Designing a small helical binder for a SiaC family protein

A lone histidine sits among the many charged side chains of this binding site, which also offers a few nonpolar patches. The target is a SiaC family regulatory phosphoprotein domain-containing protein from Magnetospira sp., and a 63-residue minibinder meets it with two helices and their connecting loop. Every complex here is modelled, and every outcome is predicted from those models rather than measured.

Target sequence: MDHRSGEQDAMDPLRIAATKNTPEVTFDFAANRFALCGKSYPEDARSFYDPLLEKLHRHFEPSNSGDVVFDIDLTVFDSSTTRVLADLFEVLDVAGARGMTVALHWACGKGDEDLKEKGVTLAEEMTFANFTLRRKEDSAPQDGA

Starting binder: MSRDELRRRLMEAASRDMRDVLQNVGLSEEDREKFRRSFRRQYEYYAGDDEEEFDRLWRRLSA

A model of the two together, with the target as the first chain:
């Protein structure tokens, strides 16, 4: 009997709560849905991000197919995070080149042209993964918040 | 796992991924150059900015 249902036995979901300096991380390996949300100016970007990148490498390495959605919703981030994002974008583009369908969503608020441009610049050389700007819907704008 | 060991594993994983793409995917010359530039940034993150060492690595992966 073939245990093809066991392909749902990817690594357990990974959740890291946001801190003042680091984003919330939600990696659902079984569903191929990944998210970074919040602010990112860690004191040591490598200590925070390298374990995450290692898990992504392990997860994608055996795969030649499948649908991946990666959501990046970072409202503020520093240059050390920019370097991590460049590496992450490479990991995703390589996965696309190997045959996966990779959707990379870059969230930015209405009128945040600086954040939009940062995402576009990071994705400038992305060839096989699909970069898409995702405008955040304003449901309750704050005046003077 | 130590930070140095994790960095080494990440560089090795990135290198295996790139070798697989360069040797098994019919990349255009333009796409190969784009991957070289992005892989250089990845190398810089994990290994450093030694251009001669990077060039040697790239040639090995491209072979």
């Amino acid at each position: 009997m073939d245990h093809r249902s066991g392909e749902q036995d990817a690594m357990d979901p990974l959740r890291i709560a946001a801190t003042k300096n680091t984003p919330e991380v939600t990696f659902d390996f079984a569903a191929n849905r990944f998210a970074l949300c919040g602010k990112s100016y860690p004191e040591d970007a490598r200590s925070f991000y390298d374990p995450l990148l290692e898990k992504l490498h392990r997860h994608f390495e055996p795969s030649n197919s499948g649908d991946v959605v990666f959501d990046i919703d970072l409202t503020v981030f520093d240059s050390s995070t920019t370097r991590v994002l460049a590496d992450l974008f490479e990991v995703l583009d390589v996965a696309g080149a190997r045959g996966m369908t990779v959707a990379l969503h870059w969230a930015c608020g209405k009128g945040d042209e600086d954040l939009k441009e940062k995402g576009v610049t990071l994705a400038e050389e992305m060839t096989f993964a699909n970069f898409t700007l995702r405008r955040k819907e304003d449901s309750a704008p704050q005046d003077g918040a | 796992m130590s930070r140095d060991e994790l960095r080494r594993r990440l560089m090795e994983a990135a290198s295996r991924d790139m070798r697989d793409v360069l040797q098994n995917v019919g990349l255009s010359e333009e796409d190969r150059e784009k991957f070289r530039r992005s892989f250089r940034r990845q190398y810089e993150y994990y290994a450093g900015d030694d251009e001669e060492e990077f060039d040697r690595l790239w040639r090995r992966l491209s072979a």

Each candidate applies a few swaps to the parent, the best design so far.

If the binder takes on Arg7 to Phe, Asp17 to Ala and Ser38 to Arg, its engagement with the target will likely be badly impaired. In the parent, Arg7 lies near target Arg46, Asp17 bonds with target His57 and Arg98, and Ser38 hydrogen-bonds to target Glu90. The candidate cannot be placed reliably, so no single swap can be blamed.

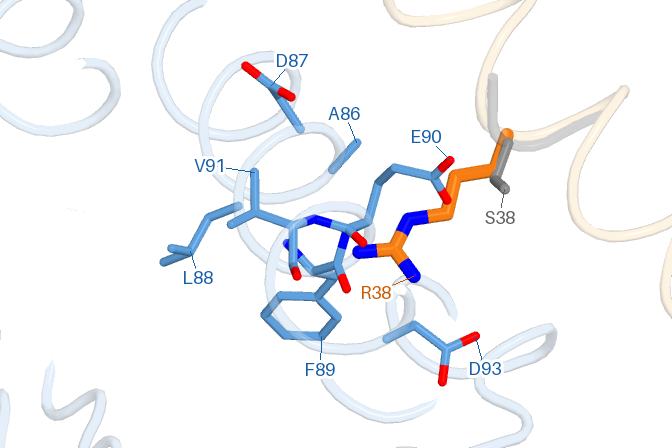
Ser38 to Arg on the parent's pose near target Glu90 and Asp93, with the old side chain gray, the new orange and target residues blue. The close-ups each come from a single predicted structure, whose polar contacts are dashed; some don't hold up in repeat predictions, and the text doesn't count them.

Against the parent, the combination of Phe35 to Met, Phe39 to Ser and Arg41 to Gln likely loses heavily on binding. Binder Phe35 rests against target Asp93, Ala97 and Phe128, while the other two only graze the target. No dependable complex emerges; removing two aromatic rings may cost packing at the interface and within the binder.

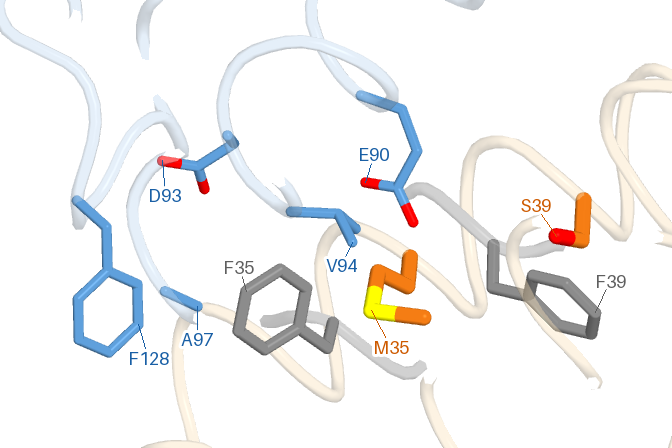
Phe35 to Met and Phe39 to Ser on the parent's pose, near target Glu90, Ala97 and Phe128.

Under Leu10 to Gln and Phe39 to Tyr, the interface is predicted to become much weaker. Binder Leu10 nestles against target Asp50, Leu53 and Glu54, whereas binder Phe39 is peripheral. The new contacts are uncertain, but a polar amide plausibly makes a poor neighbour for the target's leucine.

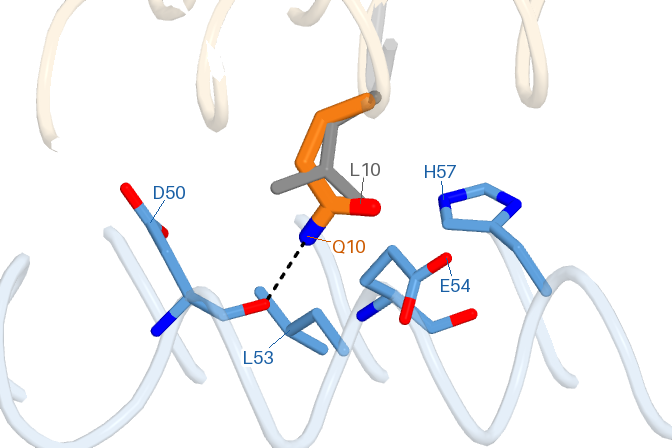
Leu10 to Gln beside target Asp50, Leu53, Glu54 and His57.

Pairing Ala13 to Glu with Ser38 to Arg is likely a large improvement. Where serine hydrogen-bonds to target Glu90, the longer, positive arginine forms salt bridges with target Glu90 and Asp93 and hydrogen-bonds to the backbone of target Glu125. Binder Glu13 keeps alanine's contact with target His57 but approaches the like charge of target Glu54. Arginine therefore looks the likelier contributor, though neither swap is tested alone. This candidate becomes the parent.

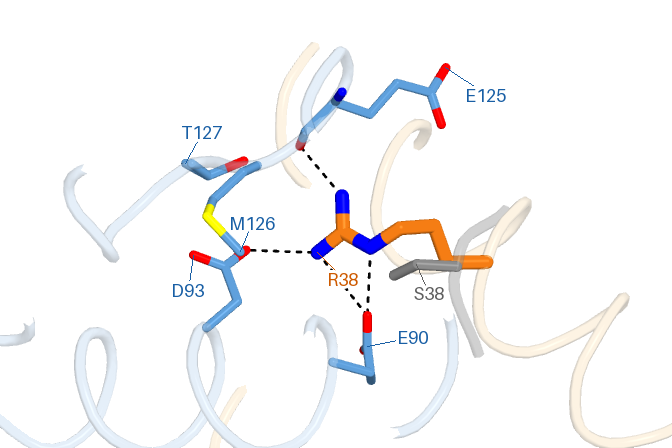
Ser38 to Arg beside target Glu90, Asp93 and Glu125.

If the binder adopts Arg9 to Gln, Arg16 to Glu and Leu27 to Asp, its engagement will likely suffer severely. The two arginines pair with target Glu54 and Glu61, and the loop's leucine touches target Phe128. No trustworthy arrangement is found, perhaps because both salt bridges are forfeited and a nonpolar contact turns charged.

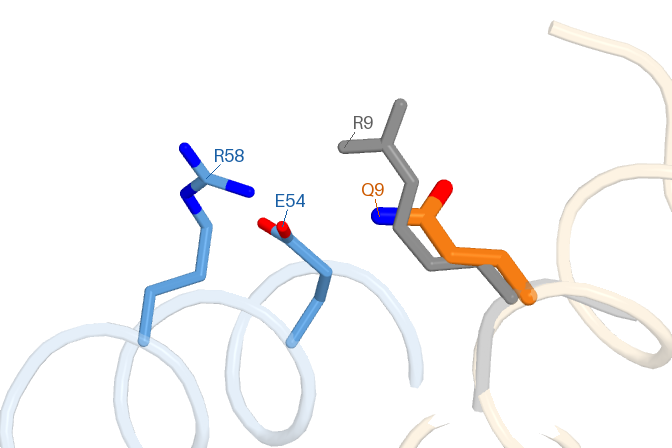
Arg9 to Gln on the parent's pose, near target Glu54 and Arg58.

Against the parent, a candidate with Arg7 to Tyr, Asp31 to Ala and Phe35 to Leu likely loses by a wide margin. Binder Arg7 leans on target Arg46, binder Asp31 and Phe35 meet target Thr127, and the ring also reaches target Phe128. Smaller side chains may leave that target loop poorly covered, although their placement is unresolved.

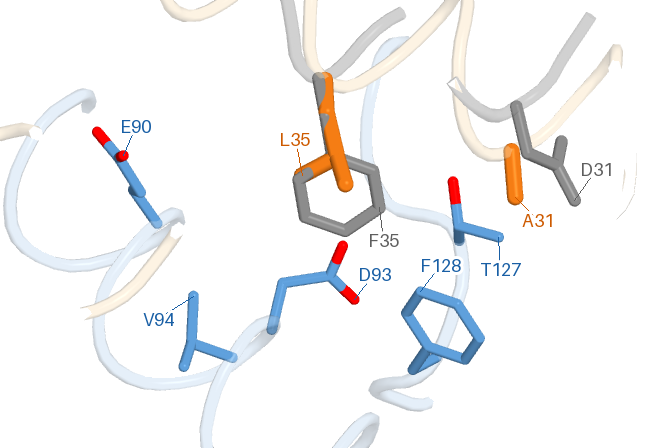
Phe35 to Leu and Asp31 to Ala near target Thr127 and Phe128.

Under Leu6 to Tyr and Arg38 to Asn, the interface is expected to weaken greatly. Binder Leu6 fits against target Asp50, Pro51 and Glu54, where tyrosine may be too bulky. Short, neutral asparagine cannot reproduce arginine's salt bridges. Without a reliable model, both explanations remain inferences.

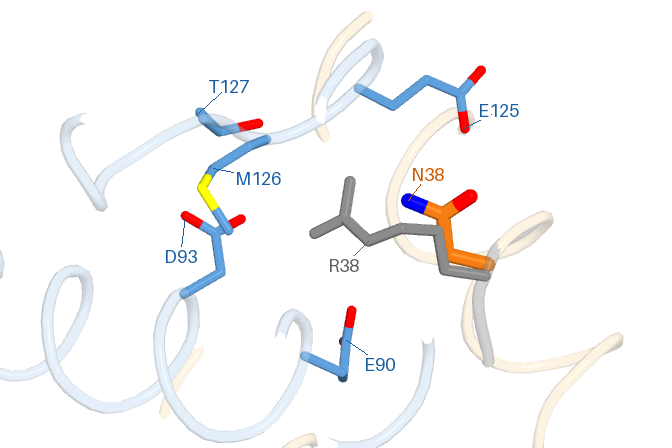
Arg38 to Asn on the parent's pose, near target Glu90, Asp93 and Glu125.

Combining Leu10 to Ile, Arg37 to His and Tyr45 to Trp is likely a major setback. Isoleucine, which branches closer to the backbone, loses leucine's contact with target Leu53. Histidine gives up the salt bridge to target Glu125, and tryptophan lies against target Arg46 and Arg83 much as tyrosine does. Packing also shifts elsewhere, including losses at target Val94 and Ala97, so the cost may be spread out.

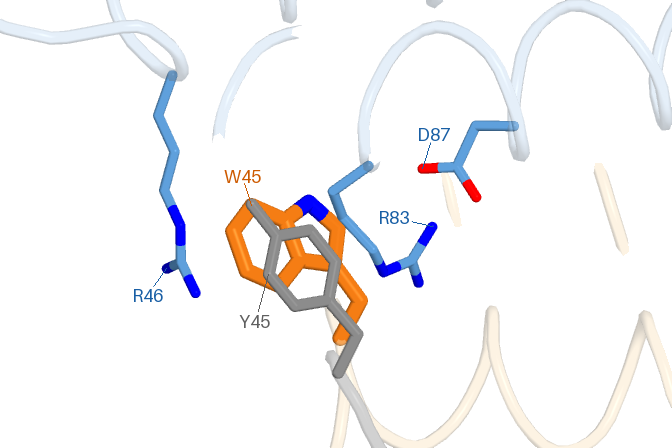
Tyr45 to Trp beside target Arg46, Arg83 and Asp87.

If the binder takes on Leu27 to Met and Arg38 to Asn, its engagement will likely be sharply reduced. Methionine could in principle replace leucine against target Phe128, so suspicion falls again on losing arginine's bridges to target Glu90 and Asp93. No convincing complex is available to confirm this.

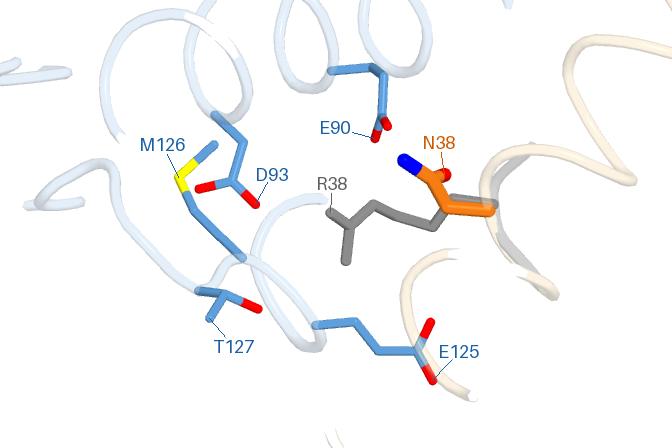
Arg38 to Asn laid over the parent, with target Glu90, Asp93 and Glu125.

Against the parent, the set of Glu13 to Ala, Asp17 to Ala and Gln42 to Met likely wins on binding. Binder Ala13, now restored, no longer sets a negative charge near target Glu54 and fits against target His57, Arg58 and Glu61. Binder Ala17 trades polar bonds with target His57 and Arg98 for packing against target Glu61 and Arg98. Where glutamine only brushes the target, binder Met42 contacts target His57 and Glu90.

Binder Leu10 and Ala14 also reach that histidine, and binder Arg7 gains a salt bridge to target Asp50, though some packing elsewhere is lost. Small, neutral side chains plausibly let the first helix settle while methionine fills a gap. All three swaps carry forward in the new parent.

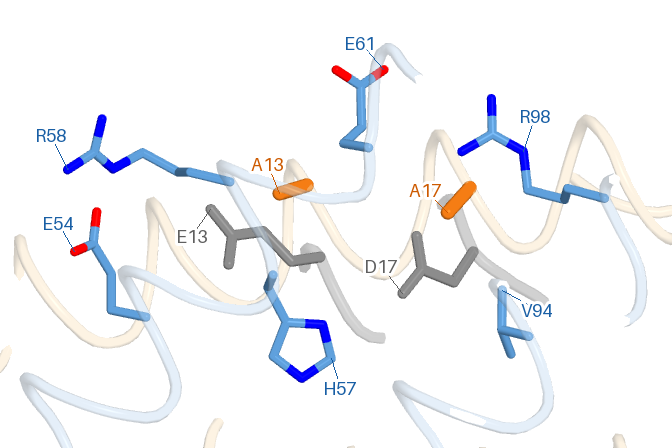
Asp17 to Ala and Glu13 to Ala near target His57, Glu61 and Arg98.

Under Leu10 to Val, Phe35 to Tyr and Arg38 to Phe, the predicted interface becomes far weaker. The geometry is unsettled, but valine may fall short of target Leu53 and His57, tyrosine adds a hydroxyl near nonpolar target Val94 and Phe128, and phenylalanine offers the target's acids no charge.

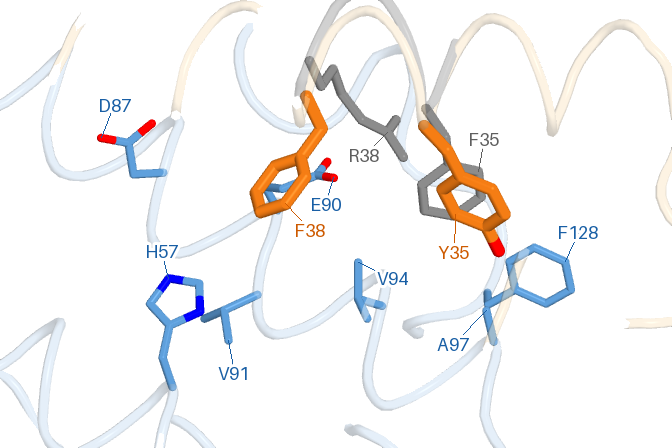
Arg38 to Phe and Phe35 to Tyr on the parent's pose, near target Glu90, Val94 and Phe128.

The trio of Arg16 to Val, Leu27 to His and Arg38 to Tyr is likely a large setback. Valine keeps the contact with target Glu61, but histidine lets go of target Phe128. Tyrosine hydrogen-bonds to target Asp93 and the Glu125 backbone, yet arginine's salt bridges vanish, as does the one from binder Arg7. A new bridge from binder Lys34 to target Asp93 apparently cannot compensate.

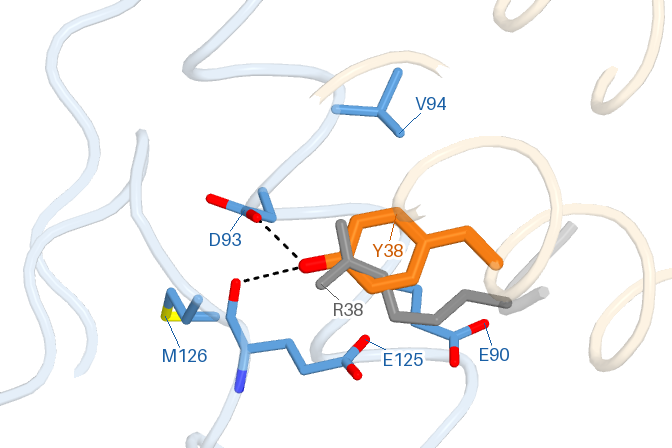
Arg38 to Tyr beside target Glu90, Asp93, Val94 and Glu125.

If the binder adopts Arg7 to Glu, Val25 to Met and Arg41 to Gln, its engagement will likely be greatly impaired. In the parent, Arg7 pairs with target Asp50, Val25 is marginal, and Arg41 makes a backbone hydrogen bond with target Arg83. Charge reversal beside the aspartate is a reasonable suspect, though the new contacts are unknown.

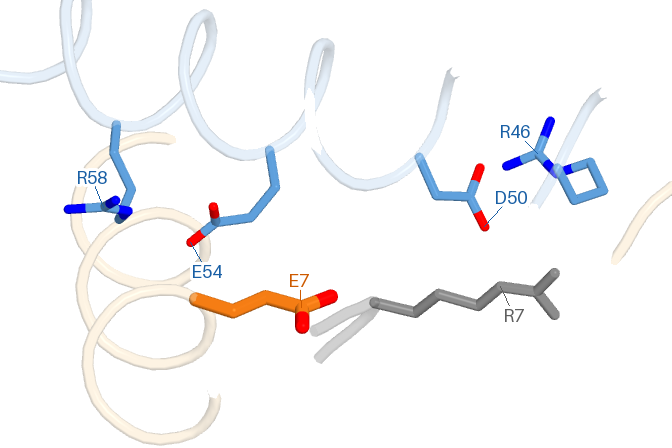
Arg7 to Glu on the parent's pose, near target Arg46 and Asp50.

Against the parent, Leu10 to Val with Met42 to Tyr likely loses badly. Both original side chains touch target His57. The candidate finds no clear seat, perhaps because valine is too short and tyrosine too rigid to preserve that fit.

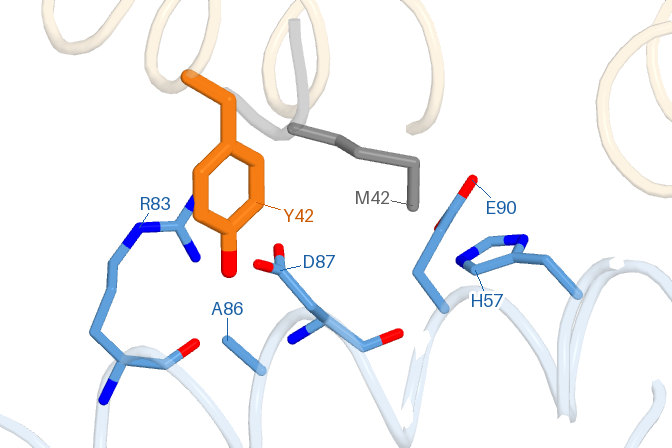
Met42 to Tyr on the parent's pose, near target His57, Asp87 and Glu90.

Under Ala17 to Glu, Val25 to Leu and Arg41 to Gln, the interface is expected to become much weaker. Binder Ala17 lies against target Glu61 and Arg98, so glutamate may bring crowding and repulsion that outweigh any attraction to the arginine. With no credible placement, the other swaps cannot be cleared.

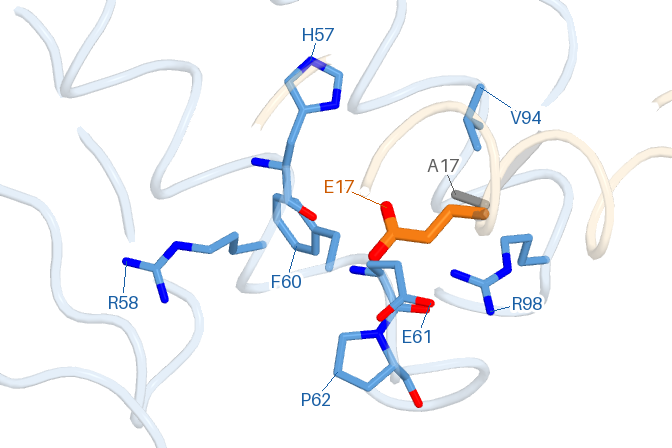
Ala17 to Glu on the parent's pose, near target His57, Glu61 and Arg98.

Together, Leu6 to Glu, Phe35 to Met and Tyr45 to Val are likely a severe setback. Glutamate loses leucine's packing against target Asp50 and Glu54, plausibly through repulsion. Methionine keeps target Val94 and Phe128 but drops Asp93, while valine keeps target Arg46 but drops Arg83. The parent stands.

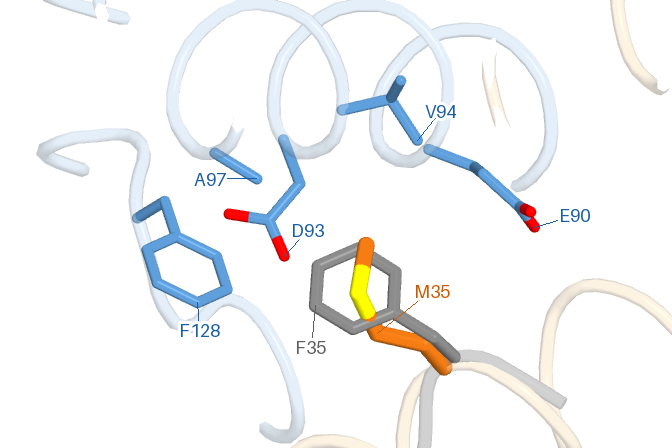
Phe35 to Met beside target Asp93, Val94 and Phe128.

The best design overall differs from the start by Asp17 to Ala, Ser38 to Arg and Gln42 to Met. Its interface is confidently modelled, and it is predicted to bind far better than the start.

Final binder: MSRDELRRRLMEAASRAMRDVLQNVGLSEEDREKFRRRFRRMYEYYAGDDEEEFDRLWRRLSA

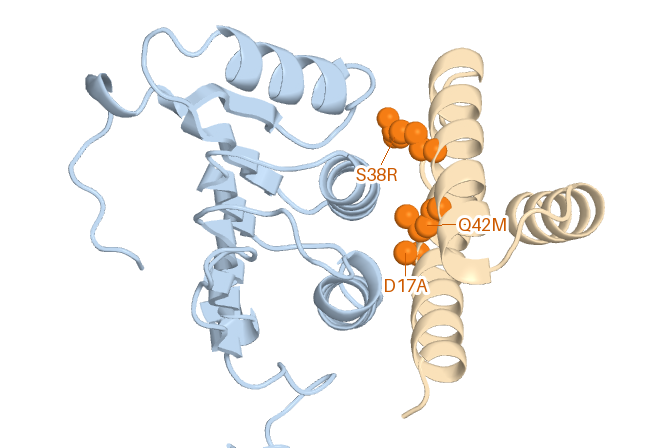
The final complex, with the target pale blue, the binder pale orange and side chains that differ from the start as orange spheres.

The predictions favor arginine at binder position 38, facing target Glu90 and Asp93, and a snug nonpolar surface around target His57, built from binder Leu10, Ala13, Ala14 and Met42, with a small Ala17 alongside. They also favor keeping binder Leu27 and Phe35 against target Phe128, binder Leu6 against target Pro51, binder Tyr45 against target Arg46 and Arg83, and binder arginines 7, 9 and 37 opposite the target's acids. Because swaps always come in groups, each preference is an inference. On that basis, avoid uncharged residues at binder position 38, new acids facing the target's acidic patches, and shorter or more polar replacements for the nonpolar anchors.